A tryptophan on a loop of the target, a BsuPI-domain intracellular proteinase inhibitor protein from unclassified Pseudonocardiaceae, lies at the center of the site considered here. Its broad indole ring offers both a packing surface and a hydrogen-bond donor, and the helices of an 89-residue minibinder gather around it. All structures and binding effects described here are computed predictions rather than measurements.

Target sequence: MIKLGAGRNQPEYKVGQHPVLRIAITNTGPVACFRDVDAALQEVLVLSGDGQARVWSSNDCWPWGGKDVRLLKPNEEVFNDVTWFGNTSTPGCNEKRVTVGAGAYQVVPKLGPLQGPGQPFAIVP

Starting binder sequence: GERPFTELEMLEAMESPELQEVFRALHAYEESGSARSLRRLRRAYRRHRRLVDRWLRSYERLARAGLPEGEPRIKQGARRLARVRRIAG

That tryptophan, W62, meets binder residues M14, F23, R73, Q76 and R80. Binder helix 1 also covers the target's F85, helix 2 lies along its C61, W64, G92 and C93, and helix 4 reaches its strand residue N80. This design serves as the current lead until a variant outperforms it.

The first variant changes E to R at position 15, in helix 1, and predicted binding is far weaker. The glutamate rests against target C61 and F85 and forms a salt bridge with target R97, whereas with arginine the model finds no reliable placement for the binder. Turning an attraction to R97 into a repulsion is the likely cause.

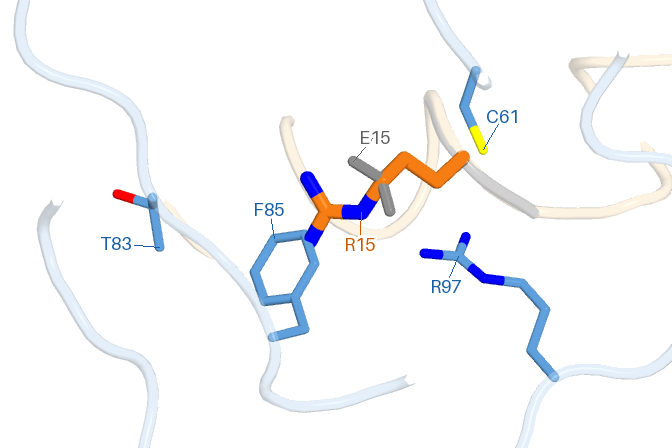
E to R at position 15, laid onto the earlier design's pose, with the old side chain gray, the new one orange and target C61, T83, F85 and R97 blue. Only one of the repeated predictions is pictured each time, with dashes for its possible hydrogen bonds; only those that persist from model to model count as bonds in the text.

Changing Q to E at position 20, in helix 2, is disfavored by the calculation. Glutamine hydrogen-bonds to the backbone of target C61 and touches C61 and C93. Glutamate holds no lasting contact, although binder R24 now reaches target W64. The two side chains are nearly the same shape, which suggests that negative charge is unwelcome here.

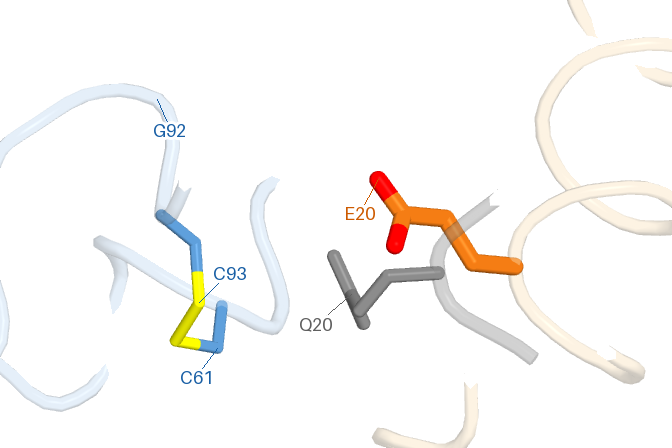
Q to E at position 20, beside target C61, G92 and C93.

With L to Y at position 11, in helix 1, the binder underperforms in silico. Both side chains lie against target F85, so the contacts do not explain the loss. Leucine may simply fit that ring better than the larger, more polar tyrosine.

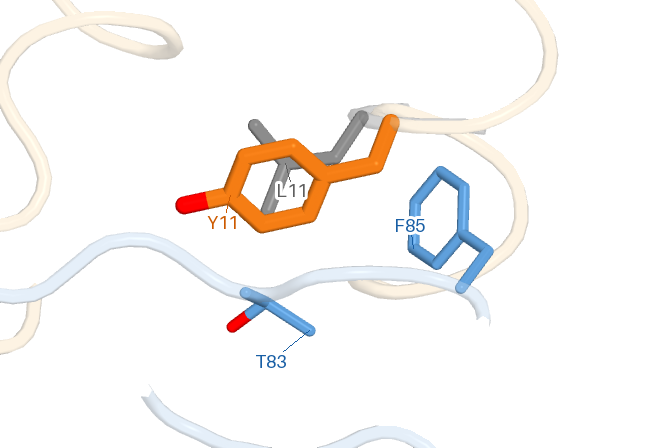
L to Y at position 11, with target T83 and F85.

A variant carrying R to E at position 73, in helix 4, is far less likely to bind, by the model. Arginine lies against target W62, and its replacement leaves the binder without a well-defined bound position. A long, positive side chain suits an electron-rich indole, and a shorter, negative one is probably a poor substitute.

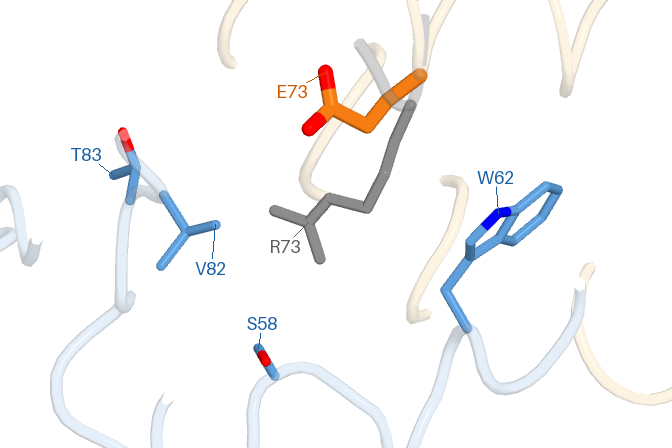
R to E at position 73, near target S58, W62, V82 and T83.

Two helix 4 mutations together, R to I at position 73 and Q to V at position 76, are predicted to weaken binding. Both branched side chains still touch target W62, but the hydrogen bond from Q76 to that tryptophan is gone. The loss cannot be assigned to either mutation alone.

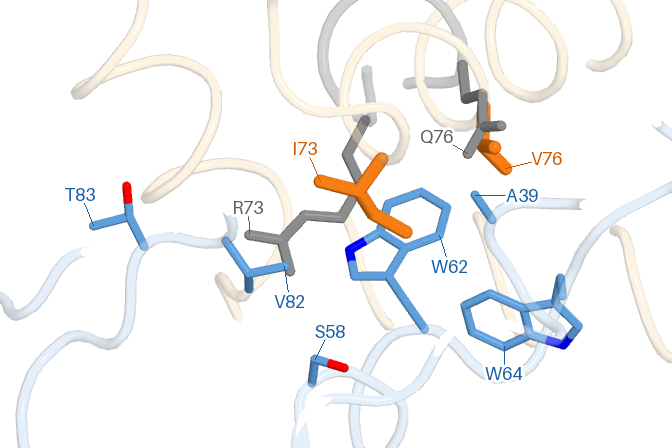
R to I at position 73 and Q to V at position 76, among target A39, S58, W62, W64, V82 and T83.

Predicted binding is about the same after Q to V at position 20, and the current lead stays. Valine gives up the backbone hydrogen bond and only grazes target C61, while binder E71 gains a hydrogen bond to target T83. The glutamine's bond thus appears dispensable or readily offset, which points again to charge as the trouble with glutamate.

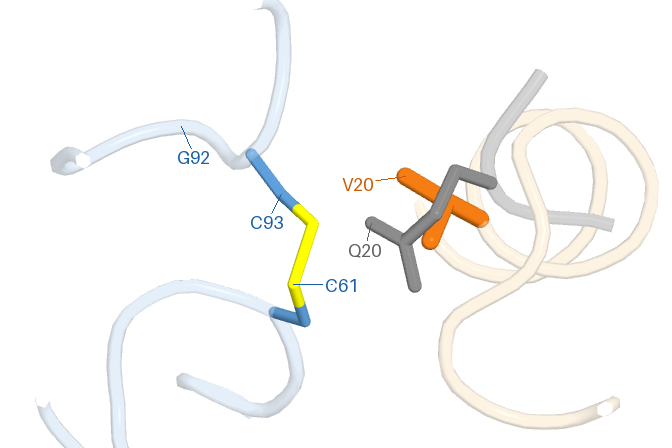
Q to V at position 20, beside target C61, G92 and C93.

The calculation is largely indifferent to Q to I at position 76, which is not carried forward. Isoleucine stays against target W62 without hydrogen-bonding to it, so packing may be enough here. This casts suspicion on position 73 in the earlier pair, although valine at 76 is not tested alone.

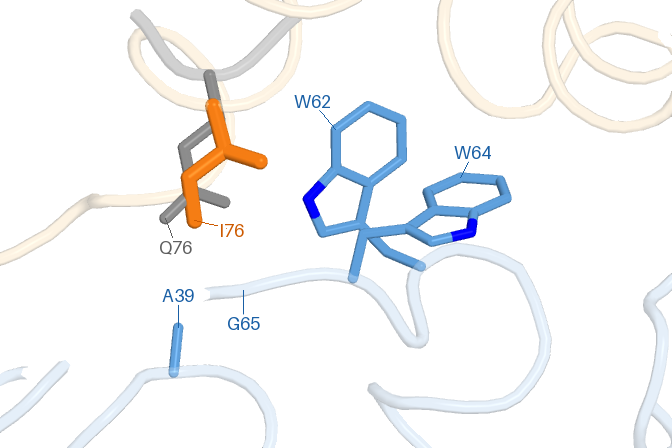
Q to I at position 76, with target A39, W62, W64 and G65.

Mutating L to D at position 11 makes predicted binding far weaker. Where leucine covers target F85, aspartate yields no dependable model of the complex. A short carboxylate offers little nonpolar surface and is costly to strip of water, which probably makes it a poor neighbor for phenylalanine.

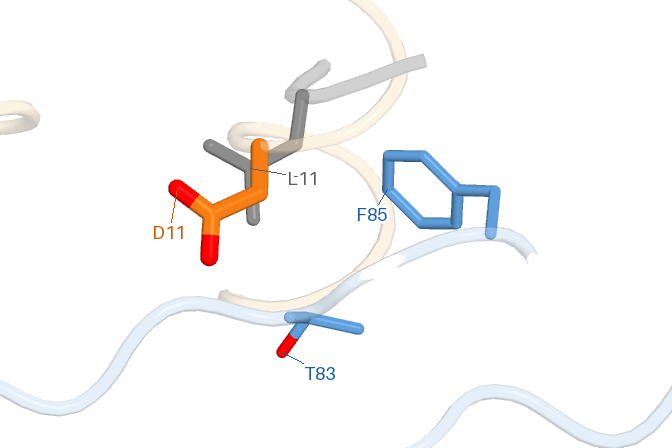
L to D at position 11, with target T83 and F85.

Another substitution there, L to H at position 11, is disfavored by the calculation. Histidine keeps the contact with target F85, and binder R73 even gains a hydrogen bond to target N59. The tyrosine, aspartate and histidine results together suggest that this spot prefers a purely nonpolar side chain.

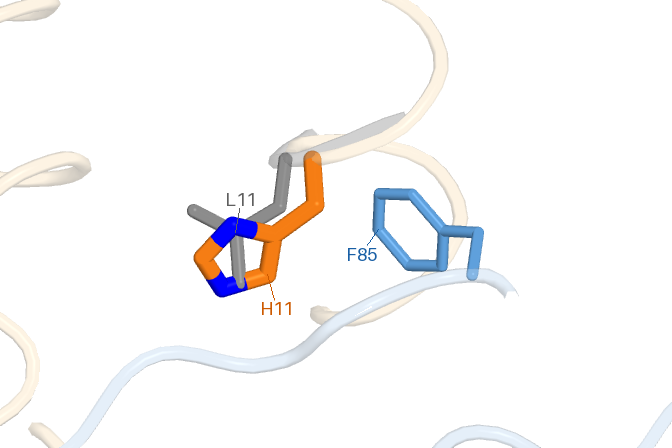
L to H at position 11, next to target F85.

Changing R to Y at position 80, in helix 4, is predicted to strengthen binding, and the variant becomes the current lead. Tyrosine meets target W62 and W64, as arginine does, but its rigid ring may fit the indoles more closely. Binder E71 also gains hydrogen bonds to the backbone and side chain of target T83, so some of the benefit may arise there.

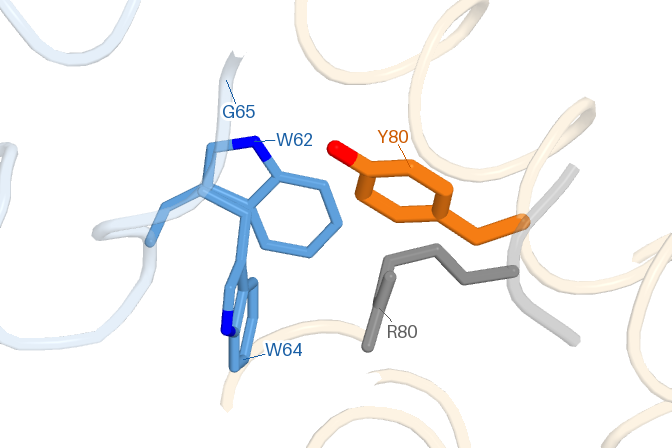
R to Y at position 80, with target W62, W64 and G65.

Adding P to R at position 72, also in helix 4, gives a variant that outperforms in silico and takes over as the current lead. Arginine keeps proline's contact with target N80 but comes near the like charge of target R70. These contacts do not account for the gain. Relief from proline's backbone constraint is one possibility.

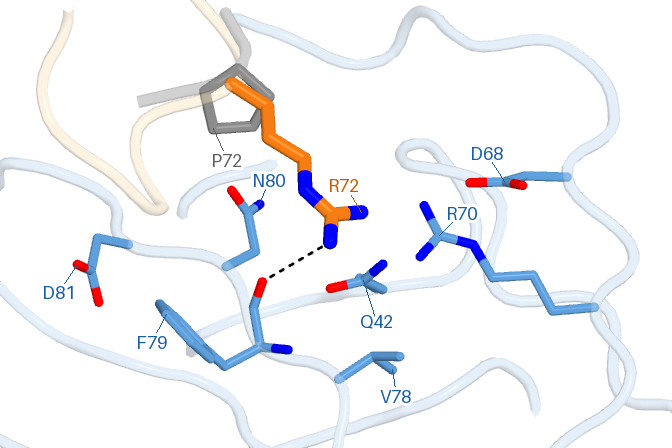
P to R at position 72, among target residues including Q42, R70, N80 and D81.

The pairing of R to L at position 72 with R to F at position 73 is strongly disfavored by the calculation. In the current lead, R73 lies against target S58 and W62 and hydrogen-bonds to N59 and the S58 backbone. Phenylalanine loses those bonds and leaves W62, settling against target W56, S58 and V82. L72 touches target A39, N80 and V82 and forms a backbone hydrogen bond with D81, while binder Q76 loses its bonds to target W62 and the W64 backbone. Helix 4 seems to shift toward the target's strand, and the new contacts do not compensate.

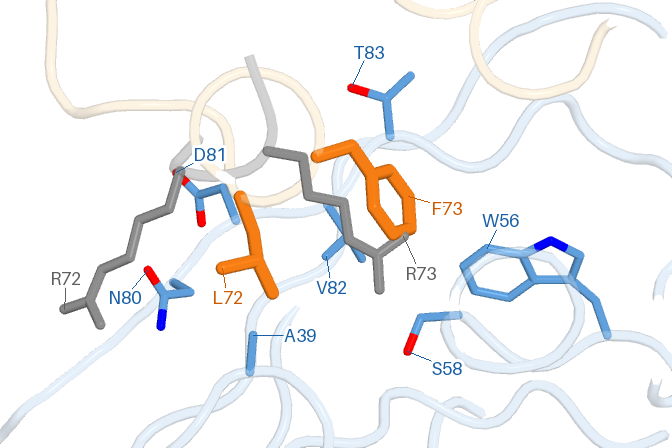
R to L at position 72 and R to F at position 73, with target residues including A39, W56, S58, N80 and V82.

Shortening E to D at position 15 leaves the binder less likely to bind, by the model. The salt bridge to target R97 survives, but contact with target C61 and F85 does not, and binder R73 parts from target S58. Charge alone is apparently insufficient, since glutamate's extra methylene seems to let it pack while it pairs with the arginine.

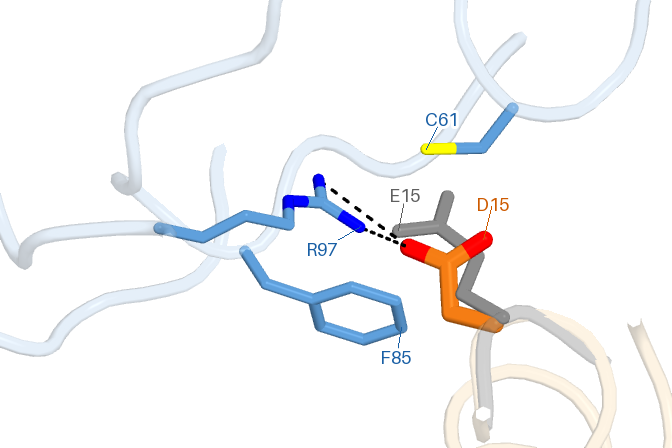
E to D at position 15, with target C61, F85 and R97.

When Q to Y at position 20 is combined with R to Q at position 73, predicted binding is far weaker. Tyrosine trades the backbone hydrogen bond to target C61 for packing across C61, W64, G92 and C93. Q73 abandons target S58, N59 and W62 for V82 and the T83 backbone. Binder L8 also comes off target F85, and binder G70 and E71 lose hydrogen bonds to target D81 and T83, respectively. Either mutation could drive this widespread change.

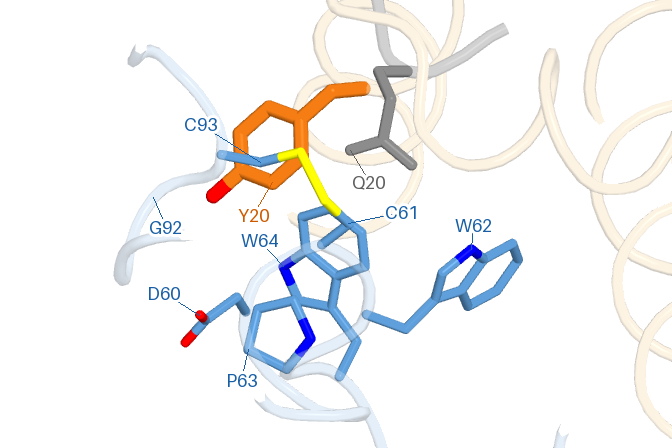
Q to Y at position 20, among target residues including C61, W64, G92 and C93.

A variant with G to N at position 70, in the loop before helix 4, and Q to I at position 76 underperforms in silico. Asparagine preserves glycine's backbone hydrogen bond with target D81 and adds packing there. Isoleucine stays on target W62 but loses the hydrogen bonds to it and to the W64 backbone. The earlier neutrality of I76 hints that glycine's flexibility matters, but the current lead has since changed, so the cause remains open.

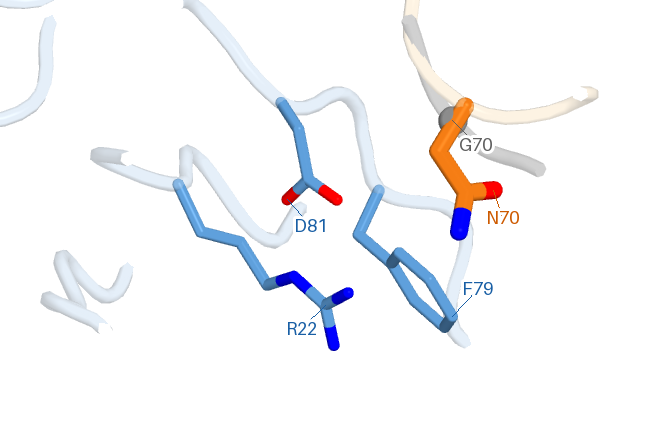
G to N at position 70, near target R22, F79 and D81.

Together, R to K at position 24, in helix 2, and A to L at position 82, in helix 4, are favored by the calculation, and both enter the current lead. Lysine retains arginine's hydrogen bond to the backbone of target G92, adds one to N94 and lies against W64, while binder R73 loses contact with target S58. Neither residue at binder position 82 makes lasting contact with the target. The lysine offers the visible explanation, but leucine could help within the binder's own fold, and no variant separates them.

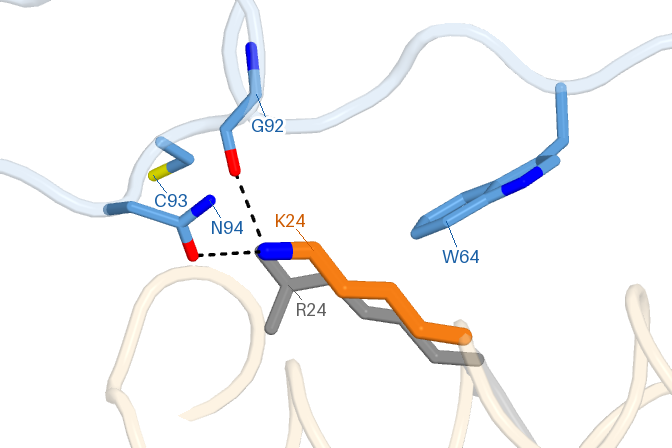
R to K at position 24, with target W64, G92, C93 and N94.

Exchanging L to F at position 26, in helix 2, leaves predicted binding essentially unchanged, and the mutation is not kept. Neither side chain consistently touches the target, so the ring presumably has nothing to add to the interface.

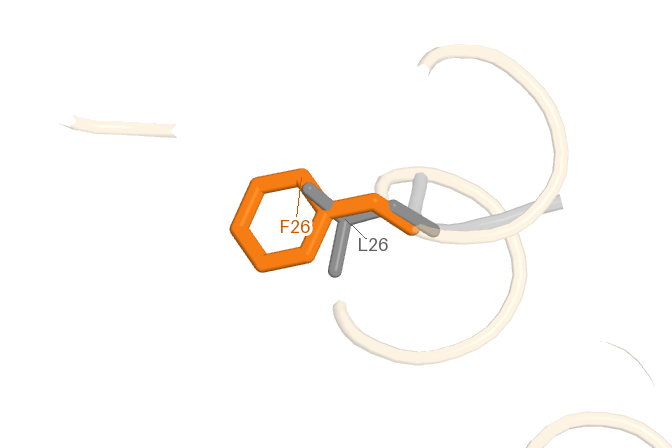
L to F at position 26, with no target residue close enough to be drawn.

Repeated on the current lead, R to E at position 73 is again predicted to weaken binding greatly. Here arginine rests on target W62 and hydrogen-bonds to the T83 backbone, whereas glutamate only brushes D81, V82 and T83. Binder E71 loses its bonds to target T83, and binder R72 comes away from target N80. Repulsion from target D81 may compound the loss of the tryptophan contact.

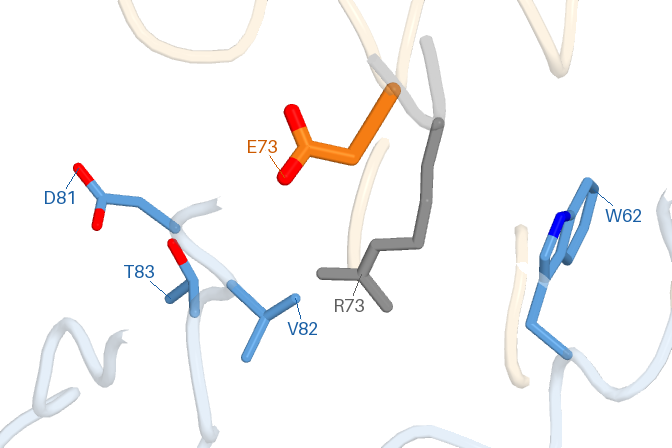
R to E at position 73, near target W62, D81, V82 and T83.

The best design overall carries R to K at position 24, P to R at position 72, R to Y at position 80 and A to L at position 82. Its predicted binding is far stronger than that of the starting design, and its interface is modelled with confidence.

Final binder sequence: GERPFTELEMLEAMESPELQEVFKALHAYEESGSARSLRRLRRAYRRHRRLVDRWLRSYERLARAGLPEGERRIKQGARYLLRVRRIAG

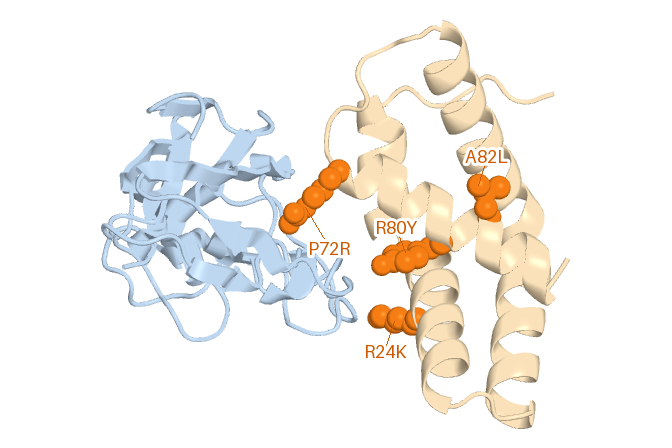
The final complex, with the target pale blue, the binder pale orange and the side chains that differ from the start shown as orange spheres.

Against this target, the predictions favor a binder that covers the aromatic loop residues W62, W64 and F85 and makes polar contacts around them. On helix 1, L8, L11, E12 and E15 surround target F85. Position 11 does best with nonpolar leucine, and position 15 with an acid long enough both to pack and to pair with target R97. Binder M14, F23 and H27 line the tryptophans, though no variant tests them.

On helix 4, the predictions favor tyrosine at 80 against both tryptophans, arginine at 73 against W62, and arginine over proline at 72 beside target N80. Lysine at 24, reaching target W64, G92 and N94, is favored in company with leucine at 82. In single mutations, positions 20, 26 and 76 accept valine, phenylalanine and isoleucine, respectively, without gain. The calculation argues against reversing the charge at 15 or 73, shortening the acid at 15, placing polar groups at 11 or an acid at 20, and acquiring new contacts at the price of drawing position 73 away from target W62.